An aspartate, its charge set among small and nonpolar side chains, stands out on a mostly helical face of the target, a DinB-like domain-containing protein from Chloroflexota.

Target sequence: MDFRDVTLQAIVDFSTQLDAALDGLTPEQWRWRPAPNANHIMWTVWHLTRIEDMWINWYLSDNGERWKTRGWAEKFGMPPDDRWGVGDTTEQVGSFPEVAAEIVAGYRADVLESVGPVIRALSEADLETTNPDRSPLPHPRPAPTFNWVLARIPVECSQHIGQVAYIRGLMPDQEGWRG

Starting 73-residue minibinder: SDDELTEEEKELVELLEKADEETKRALRSQIMKAMGPKAFKKFAKKIDDAGVFYWALSFYYKWRILNGDDDDQ

Modelled complex:
């Protein structure tokens, strides 16, 4: 067991928790907002999956984001651009396309397909590597190390899964949903 | 569509649809063991695409991550 197994276990864990939080949601519940300025579950799941895709397939490897290379942008009815959701306005969240749950599931599965191969290809020497040409962090922040990214992926995705569970628990017919 | 599911697969779907979500997840593991991983991957894609279960293919890839085994060989 090494550093790769720690990250892979964490990714499996948050992905499993996300499945549970999404089970049984109706199309209306996917887009339900607890307040006018709040995110909804569809946007949140898209956002976390786009971030996972970007780090795994663009920063840590040369695969290219599956969003762009596997037709997922088109299936979502969205452009294949670098809008990962960071800085989205309330209006952009509210106008997020109505996407069938099976399309969301397909994108999540396709990103998960890449996770094992990408992370298992890394060595301990790669932990100090950076990829400055592909850093999403705004200037003047330096490109992060692969070590930082391997820790960041499960942290950020778990934060968003917590948001999903919280939104679900606020719905009138889901009061107190806790996972 | 119904044309893409065999009669045996339709029976499995009926069993899964009656189960609570925790039981559905447990049954997916048992079904994969019985079919083998390659057959399960195809079944999982069919039922996710049909909207019967949304996370069966994700379950397969999580299994592959933990087991390190690529059954495409």

All structures here are computed, and each swap's effect is inferred from the modelled interface rather than measured. Every mutant is compared with the parent, the best binder up to that point.

Leu57→Ala and Tyr61→Met alter the binder's fourth helix, where both old residues touch target Ala109 and the tyrosine also covers Leu112 and Glu113. Is the pair positive, negative or null for affinity?

Result: Strongly negative, by prediction. No reliable bound arrangement emerges, perhaps because both side chains over target Ala109 shrink together.

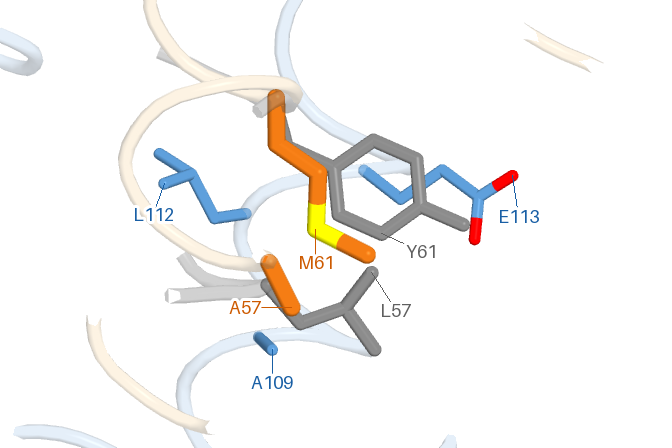
Tyr61→Met and Leu57→Ala, with old side chains gray, new ones orange, and target Ala109, Leu112 and Glu113 blue. In every panel, a dashed line is a polar contact in that particular model; the discussion ignores those that don't recur across predictions.

Binder Lys62 lies along target Val12, Thr16 and Leu112, hydrogen-bonds to Ser15 and forms a salt bridge with Asp19. Binder Ile65 meets target Leu8, Val12 and Val115. Would Lys62→Phe with Ile65→Asp raise or lower binding?

Result: Lower it greatly, the prediction says. The binder cannot be placed dependably. Plausibly, phenylalanine forfeits the polar bonds while aspartate brings charge to a nonpolar patch.

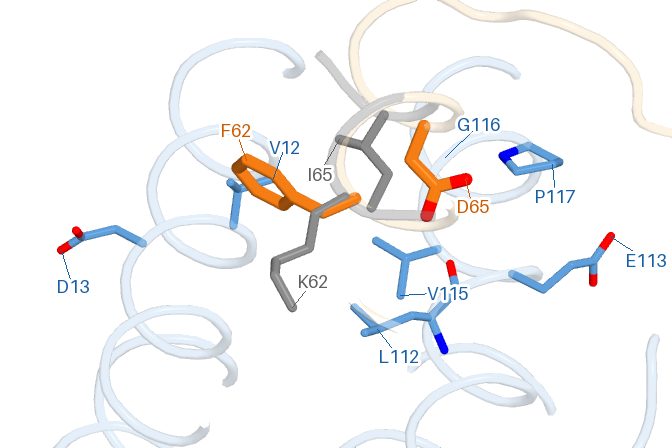
Ile65→Asp and Lys62→Phe, overlaid on the parent's pose near target Val12, Leu112 and Val115.

Binder Arg25 pairs with target Asp23, and binder Leu66 rests on target Val12. Is Arg25→Lys with Leu66→Ile likely to strengthen binding?

Result: No, it is predicted to weaken it. Isoleucine still reaches Val12, but lysine only grazes Asp23 and the binder shifts. The lost salt bridge or isoleucine's different branching may be responsible.

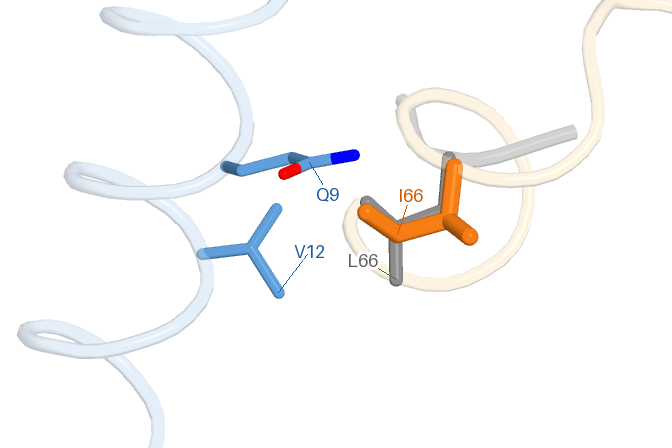
Leu66→Ile beside target Gln9 and Val12.

Ser58→Asp replaces a serine that skims target Ala105, Arg108, Ala109 and Leu112, and Lys62→Pro replaces the partner of target Asp19. Does this mutant gain or lose affinity?

Result: It is expected to lose a great deal. Its placement is uncertain. Proline probably distorts the helix as well as removing the salt bridge, though the aspartate may contribute.

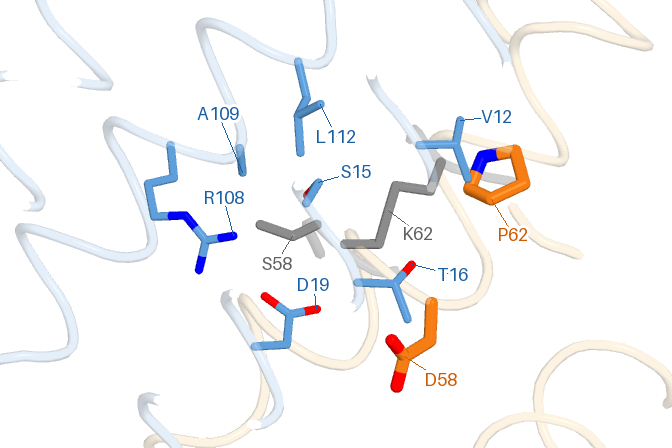
Lys62→Pro and Ser58→Asp, overlaid on the parent's pose near target Asp19, Arg108 and Leu112.

Arg25→Asp reverses the charge facing target Asp23, and Asp48→Ala trims a loop residue that brushes target Glu102. How does this mutant fare against the parent?

Result: Far worse in the model, with no trustworthy pose. Repulsion between the new aspartate and target Asp23 is a reasonable guess.

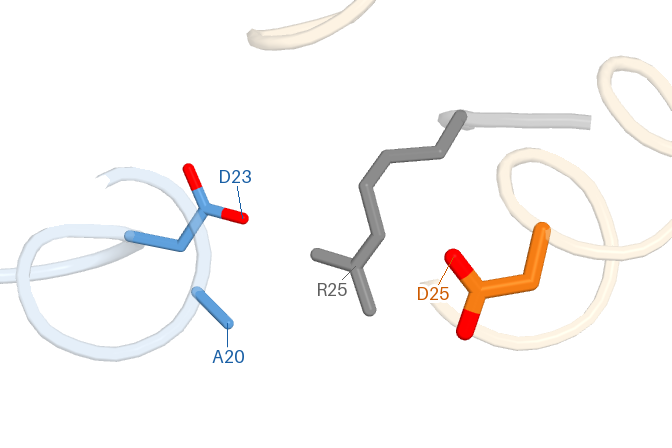
Arg25→Asp, overlaid on the parent's pose near target Ala20 and Asp23.

Binder Lys62 bonds to target Ser15 and Asp19, while binder Arg64 holds both the side chain and backbone of target Glu113. Is Lys62→Phe with Arg64→Lys positive, negative or null for affinity?

Result: Heavily negative, as computed. No convincing complex forms. Both mutants with Phe62 fall sharply, which casts suspicion on that swap, although neither isolates it.

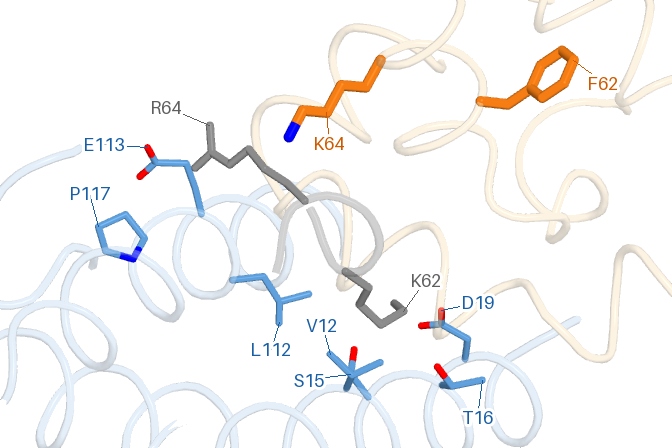
Lys62→Phe and Arg64→Lys, overlaid on the parent's pose near target Ser15, Asp19 and Glu113.

Binder Asp49 sits at the fringe of target Glu102, and binder Leu57 leans on target Ala109. Would Asp49→Arg with Leu57→Tyr raise or lower binding?

Result: A steep drop is predicted. The binder finds no clear seat. Tyrosine may be too bulky here, but there are no dependable contacts to confirm it.

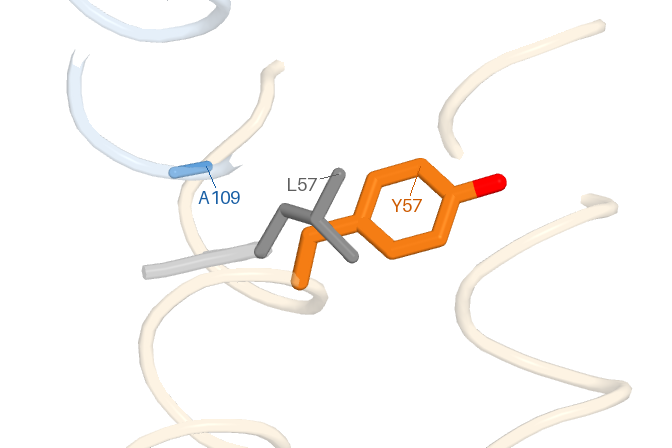
Leu57→Tyr beside target Ala109.

Lys41→Leu and Ala56→Leu change residues in the binder's third and fourth helices that make no lasting contact with the target. Are they likely to strengthen binding?

Result: Yes, according to the prediction, and this mutant becomes the parent. Neither leucine engages the target, yet binder Ala50 now meets target Glu102, and binder Tyr54 trades target Ala101 for Trp72 and Ala105. Binder Trp55 leaves target Asp19 and Leu22. Better packing within the binder may be adjusting how its fourth helix is presented.

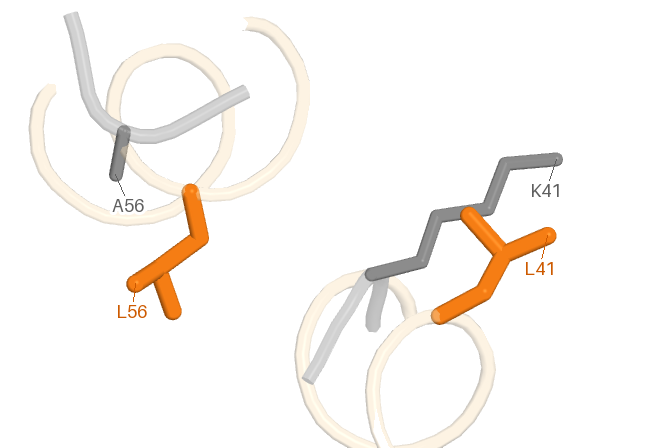
Lys41→Leu and Ala56→Leu, with no target residue near enough to draw.

Binder Ala50 touches target Glu102, while binder Ser58 scarcely reaches target Asp19, Ala109 and Leu112. Does Ala50→Gln with Ser58→Leu gain or lose affinity?

Result: It is expected to lose affinity. Leucine settles against target Ala105, Arg108 and Ala109, but glutamine lets go of Glu102, a loss that may outweigh the added packing in this parent.

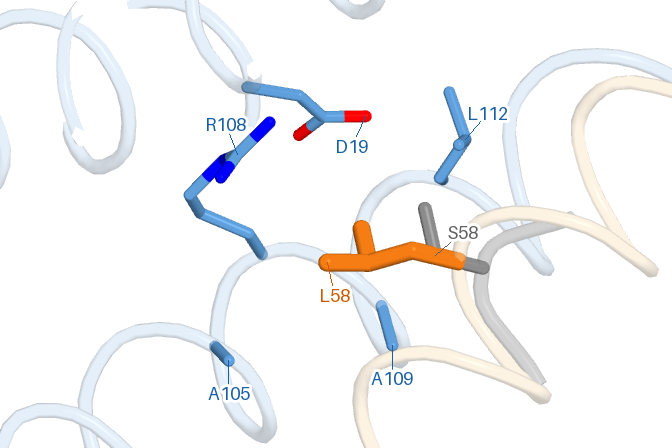
Ser58→Leu among target Ala105, Arg108 and Ala109.

Glu21→Pro replaces an acid lying against target Asp23, and Ala50→Gln again changes the neighbor of target Glu102. How does this mutant compare with the parent?

Result: It fares better in the model, and both swaps carry forward. Proline hardly touches Asp23, and this time glutamine keeps contact with Glu102. Relief of repulsion between the two acids is a plausible contributor.

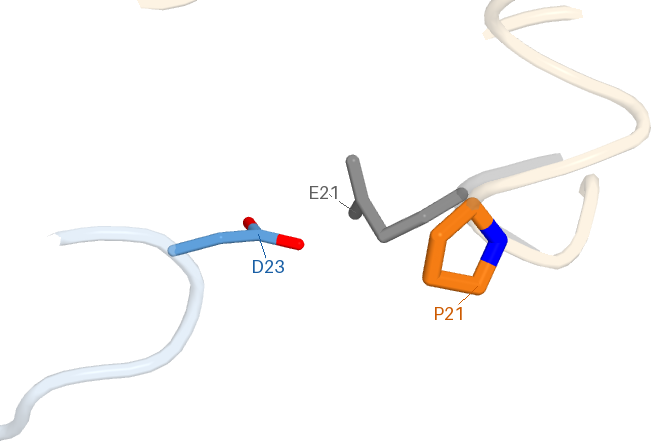
Glu21→Pro beside target Asp23.

Binder Phe53 has no regular target partner, and binder Ser58 only grazes target Asp19 and Leu112. Is Phe53→Lys with Ser58→Leu positive, negative or null for affinity?

Result: Positive, by prediction, making this the new parent. Lys53 stays clear of the target, Leu58 covers target Ala105, Arg108 and Ala109, and binder Lys62 picks up target Thr16. Leucine seems to fill spare room, but it makes the same contacts in the earlier, losing mutant, so any benefit apparently depends on the accompanying swaps.

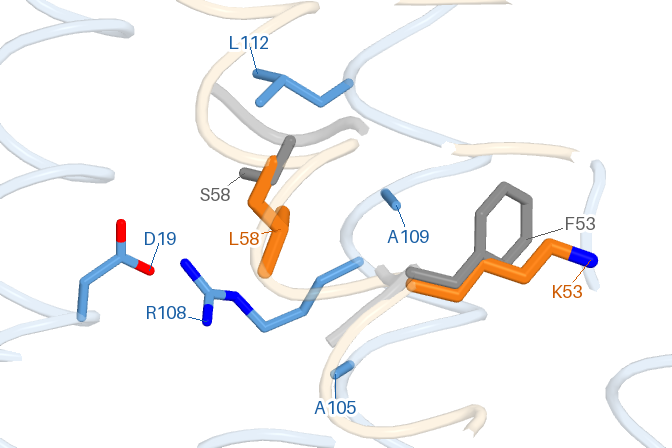
Ser58→Leu and Phe53→Lys, with target Ala105, Arg108 and Ala109.

Binder Tyr54 lies over target Ala105 and Gly106, and binder Arg64 pairs with target Glu113. Would Tyr54→Arg with Arg64→Met raise or lower binding?

Result: Lower it sharply, in the model. The new arginine keeps tyrosine's contacts and hydrogen-bonds to the backbone of target Glu102, while methionine disengages. That bond probably cannot repay the loss of a salt bridge and a flat ring over small residues.

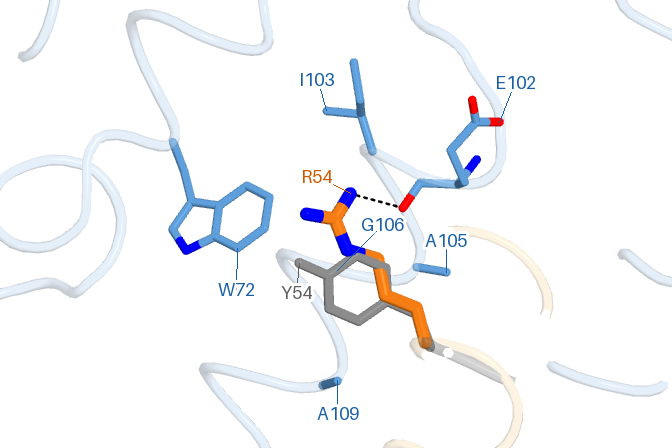
Tyr54→Arg near target Glu102, Ala105 and Gly106.

Binder Gln50 contacts target Glu102, and binder Lys62 spans target Val12, Ser15, Thr16, Asp19 and Leu112. Is Gln50→His with Lys62→Thr likely to strengthen binding?

Result: No, predicted binding is much weaker. Neither new residue holds the target, and the binder moves. Threonine is presumably too short to match lysine's reach.

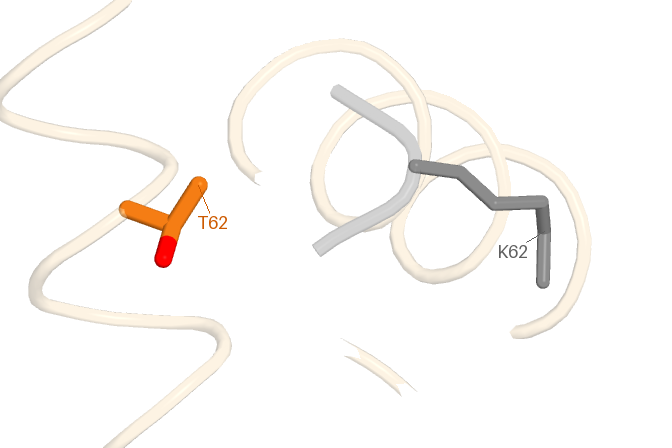
Lys62→Thr, with the parent overlaid on the mutant's pose and no target residue near enough to draw.

Leu58→Ala shortens the side chain over target Ala105, Arg108 and Ala109, while Ile65→Tyr enlarges the one among target Leu8, Val12, Leu112 and Val115. Is affinity gained or lost?

Result: A large loss is expected. Alanine makes only faint contact. Tyrosine adds hydrogen bonds to the target backbone, but position 65 loses its backbone bond to target Arg120, and binder Lys62 its bond to target Ser15. A gap at one position and excess bulk at the other may unsettle the helix.

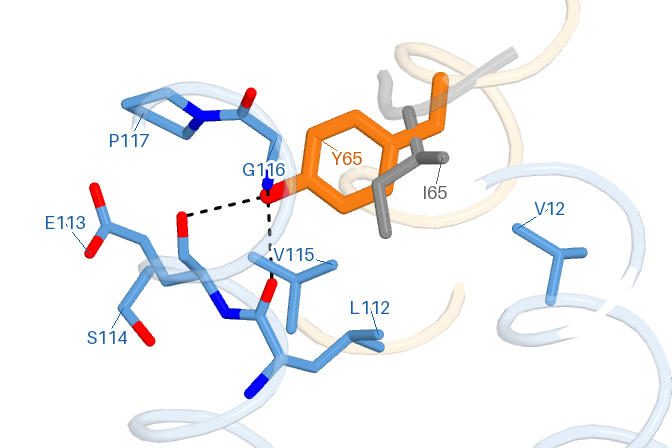
Ile65→Tyr near target Val12, Leu112, Val115 and Gly116.

Binder Ile65 occupies that same nonpolar patch, and binder Leu66 touches target Gln9 and Val12. How does Ile65→Leu with Leu66→Phe fare?

Result: Far worse, as modelled. Leucine loses target Leu8 and Leu112, phenylalanine extends to target Asp5 and Leu8, and binder Lys62 switches its hydrogen bond from target Ser15 to Thr16. Shape appears to matter here, beyond being nonpolar.

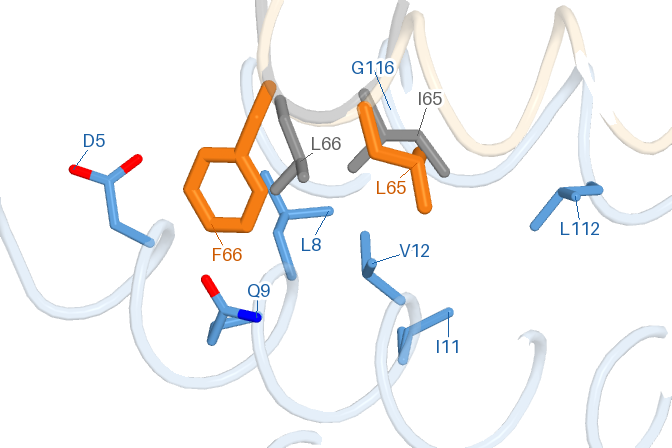
Ile65→Leu and Leu66→Phe near target Leu8, Gln9, Val12 and Leu112.

Binder Pro37 makes no consistent target contact, whereas binder Leu58 rests on target Ala105, Arg108 and Ala109. Is Pro37→Ala with Leu58→Arg positive, negative or null for affinity?

Result: Negative, by prediction. Arginine forms a salt bridge with target Asp19 but sits close to target Arg108, and binder Lys62 again gives up its bond to target Ser15. Repulsion and competition with the lysine could outweigh the new bridge.

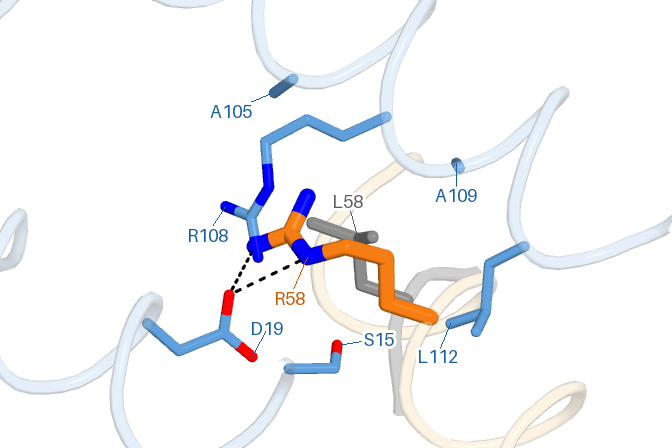
Leu58→Arg near target Ser15, Asp19 and Arg108.

Binder Tyr61 covers target Ala109, Leu112 and Glu113, and binder Arg64 pairs with that glutamate. Would Tyr61→Met with Arg64→Tyr raise or lower binding?

Result: Much lower binding is predicted, and the pose is unresolved. Removing both the ring at 61 and the charge at 64 probably leaves little grip around target Glu113.

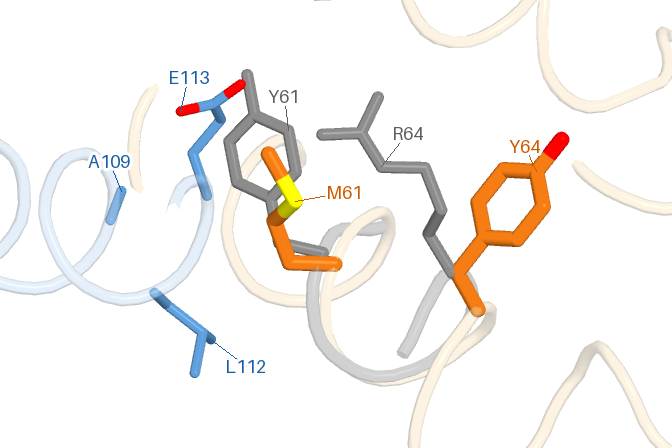
Tyr61→Met and Arg64→Tyr, overlaid on the parent's pose near target Ala109, Leu112 and Glu113.

The best design carries Glu21→Pro, Lys41→Leu, Ala50→Gln, Phe53→Lys, Ala56→Leu and Ser58→Leu. Its interface is confidently modelled, and it is predicted to bind far better than the start.

Final sequence: SDDELTEEEKELVELLEKADPETKRALRSQIMKAMGPKAFLKFAKKIDDQGVKYWLLLFYYKWRILNGDDDDQ

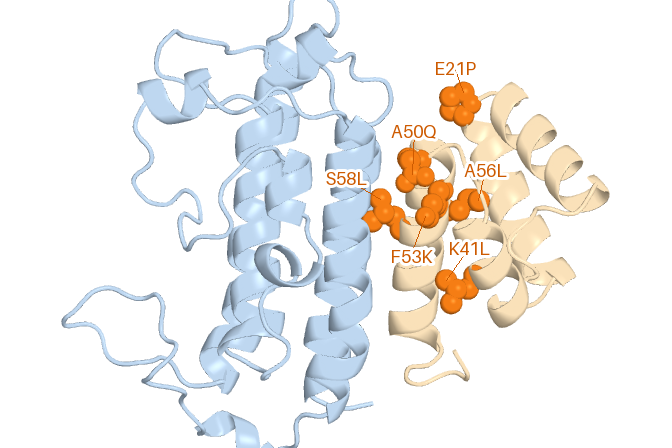
The final complex, with the target pale blue, the binder pale orange and the changed side chains as orange spheres.

The predictions favor a binder whose fourth helix carries the interface. Binder Tyr54, Leu58 and Tyr61 lay broad side chains over the low surface of target Ala105, Gly106 and Ala109, while binder Ile65 and Leu66 fit branched, nonpolar ones around target Val12. Two long positive residues, binder Lys62 and Arg64, reach target Asp19 and Glu113, and binder Gln50 rests against target Glu102. Away from this face, the favored design has leucines at 41 and 56, lysine at 53, and no acid at 21 or 25 facing target Asp23.

The predictions disfavor replacing Lys62 or Arg64, giving up either tyrosine ring, changing the shape or charge of Ile65, and putting a charge at binder position 58. Because every swap is tested with a partner, these preferences are inferences from pairs, and added contacts alone do not ensure a better prediction.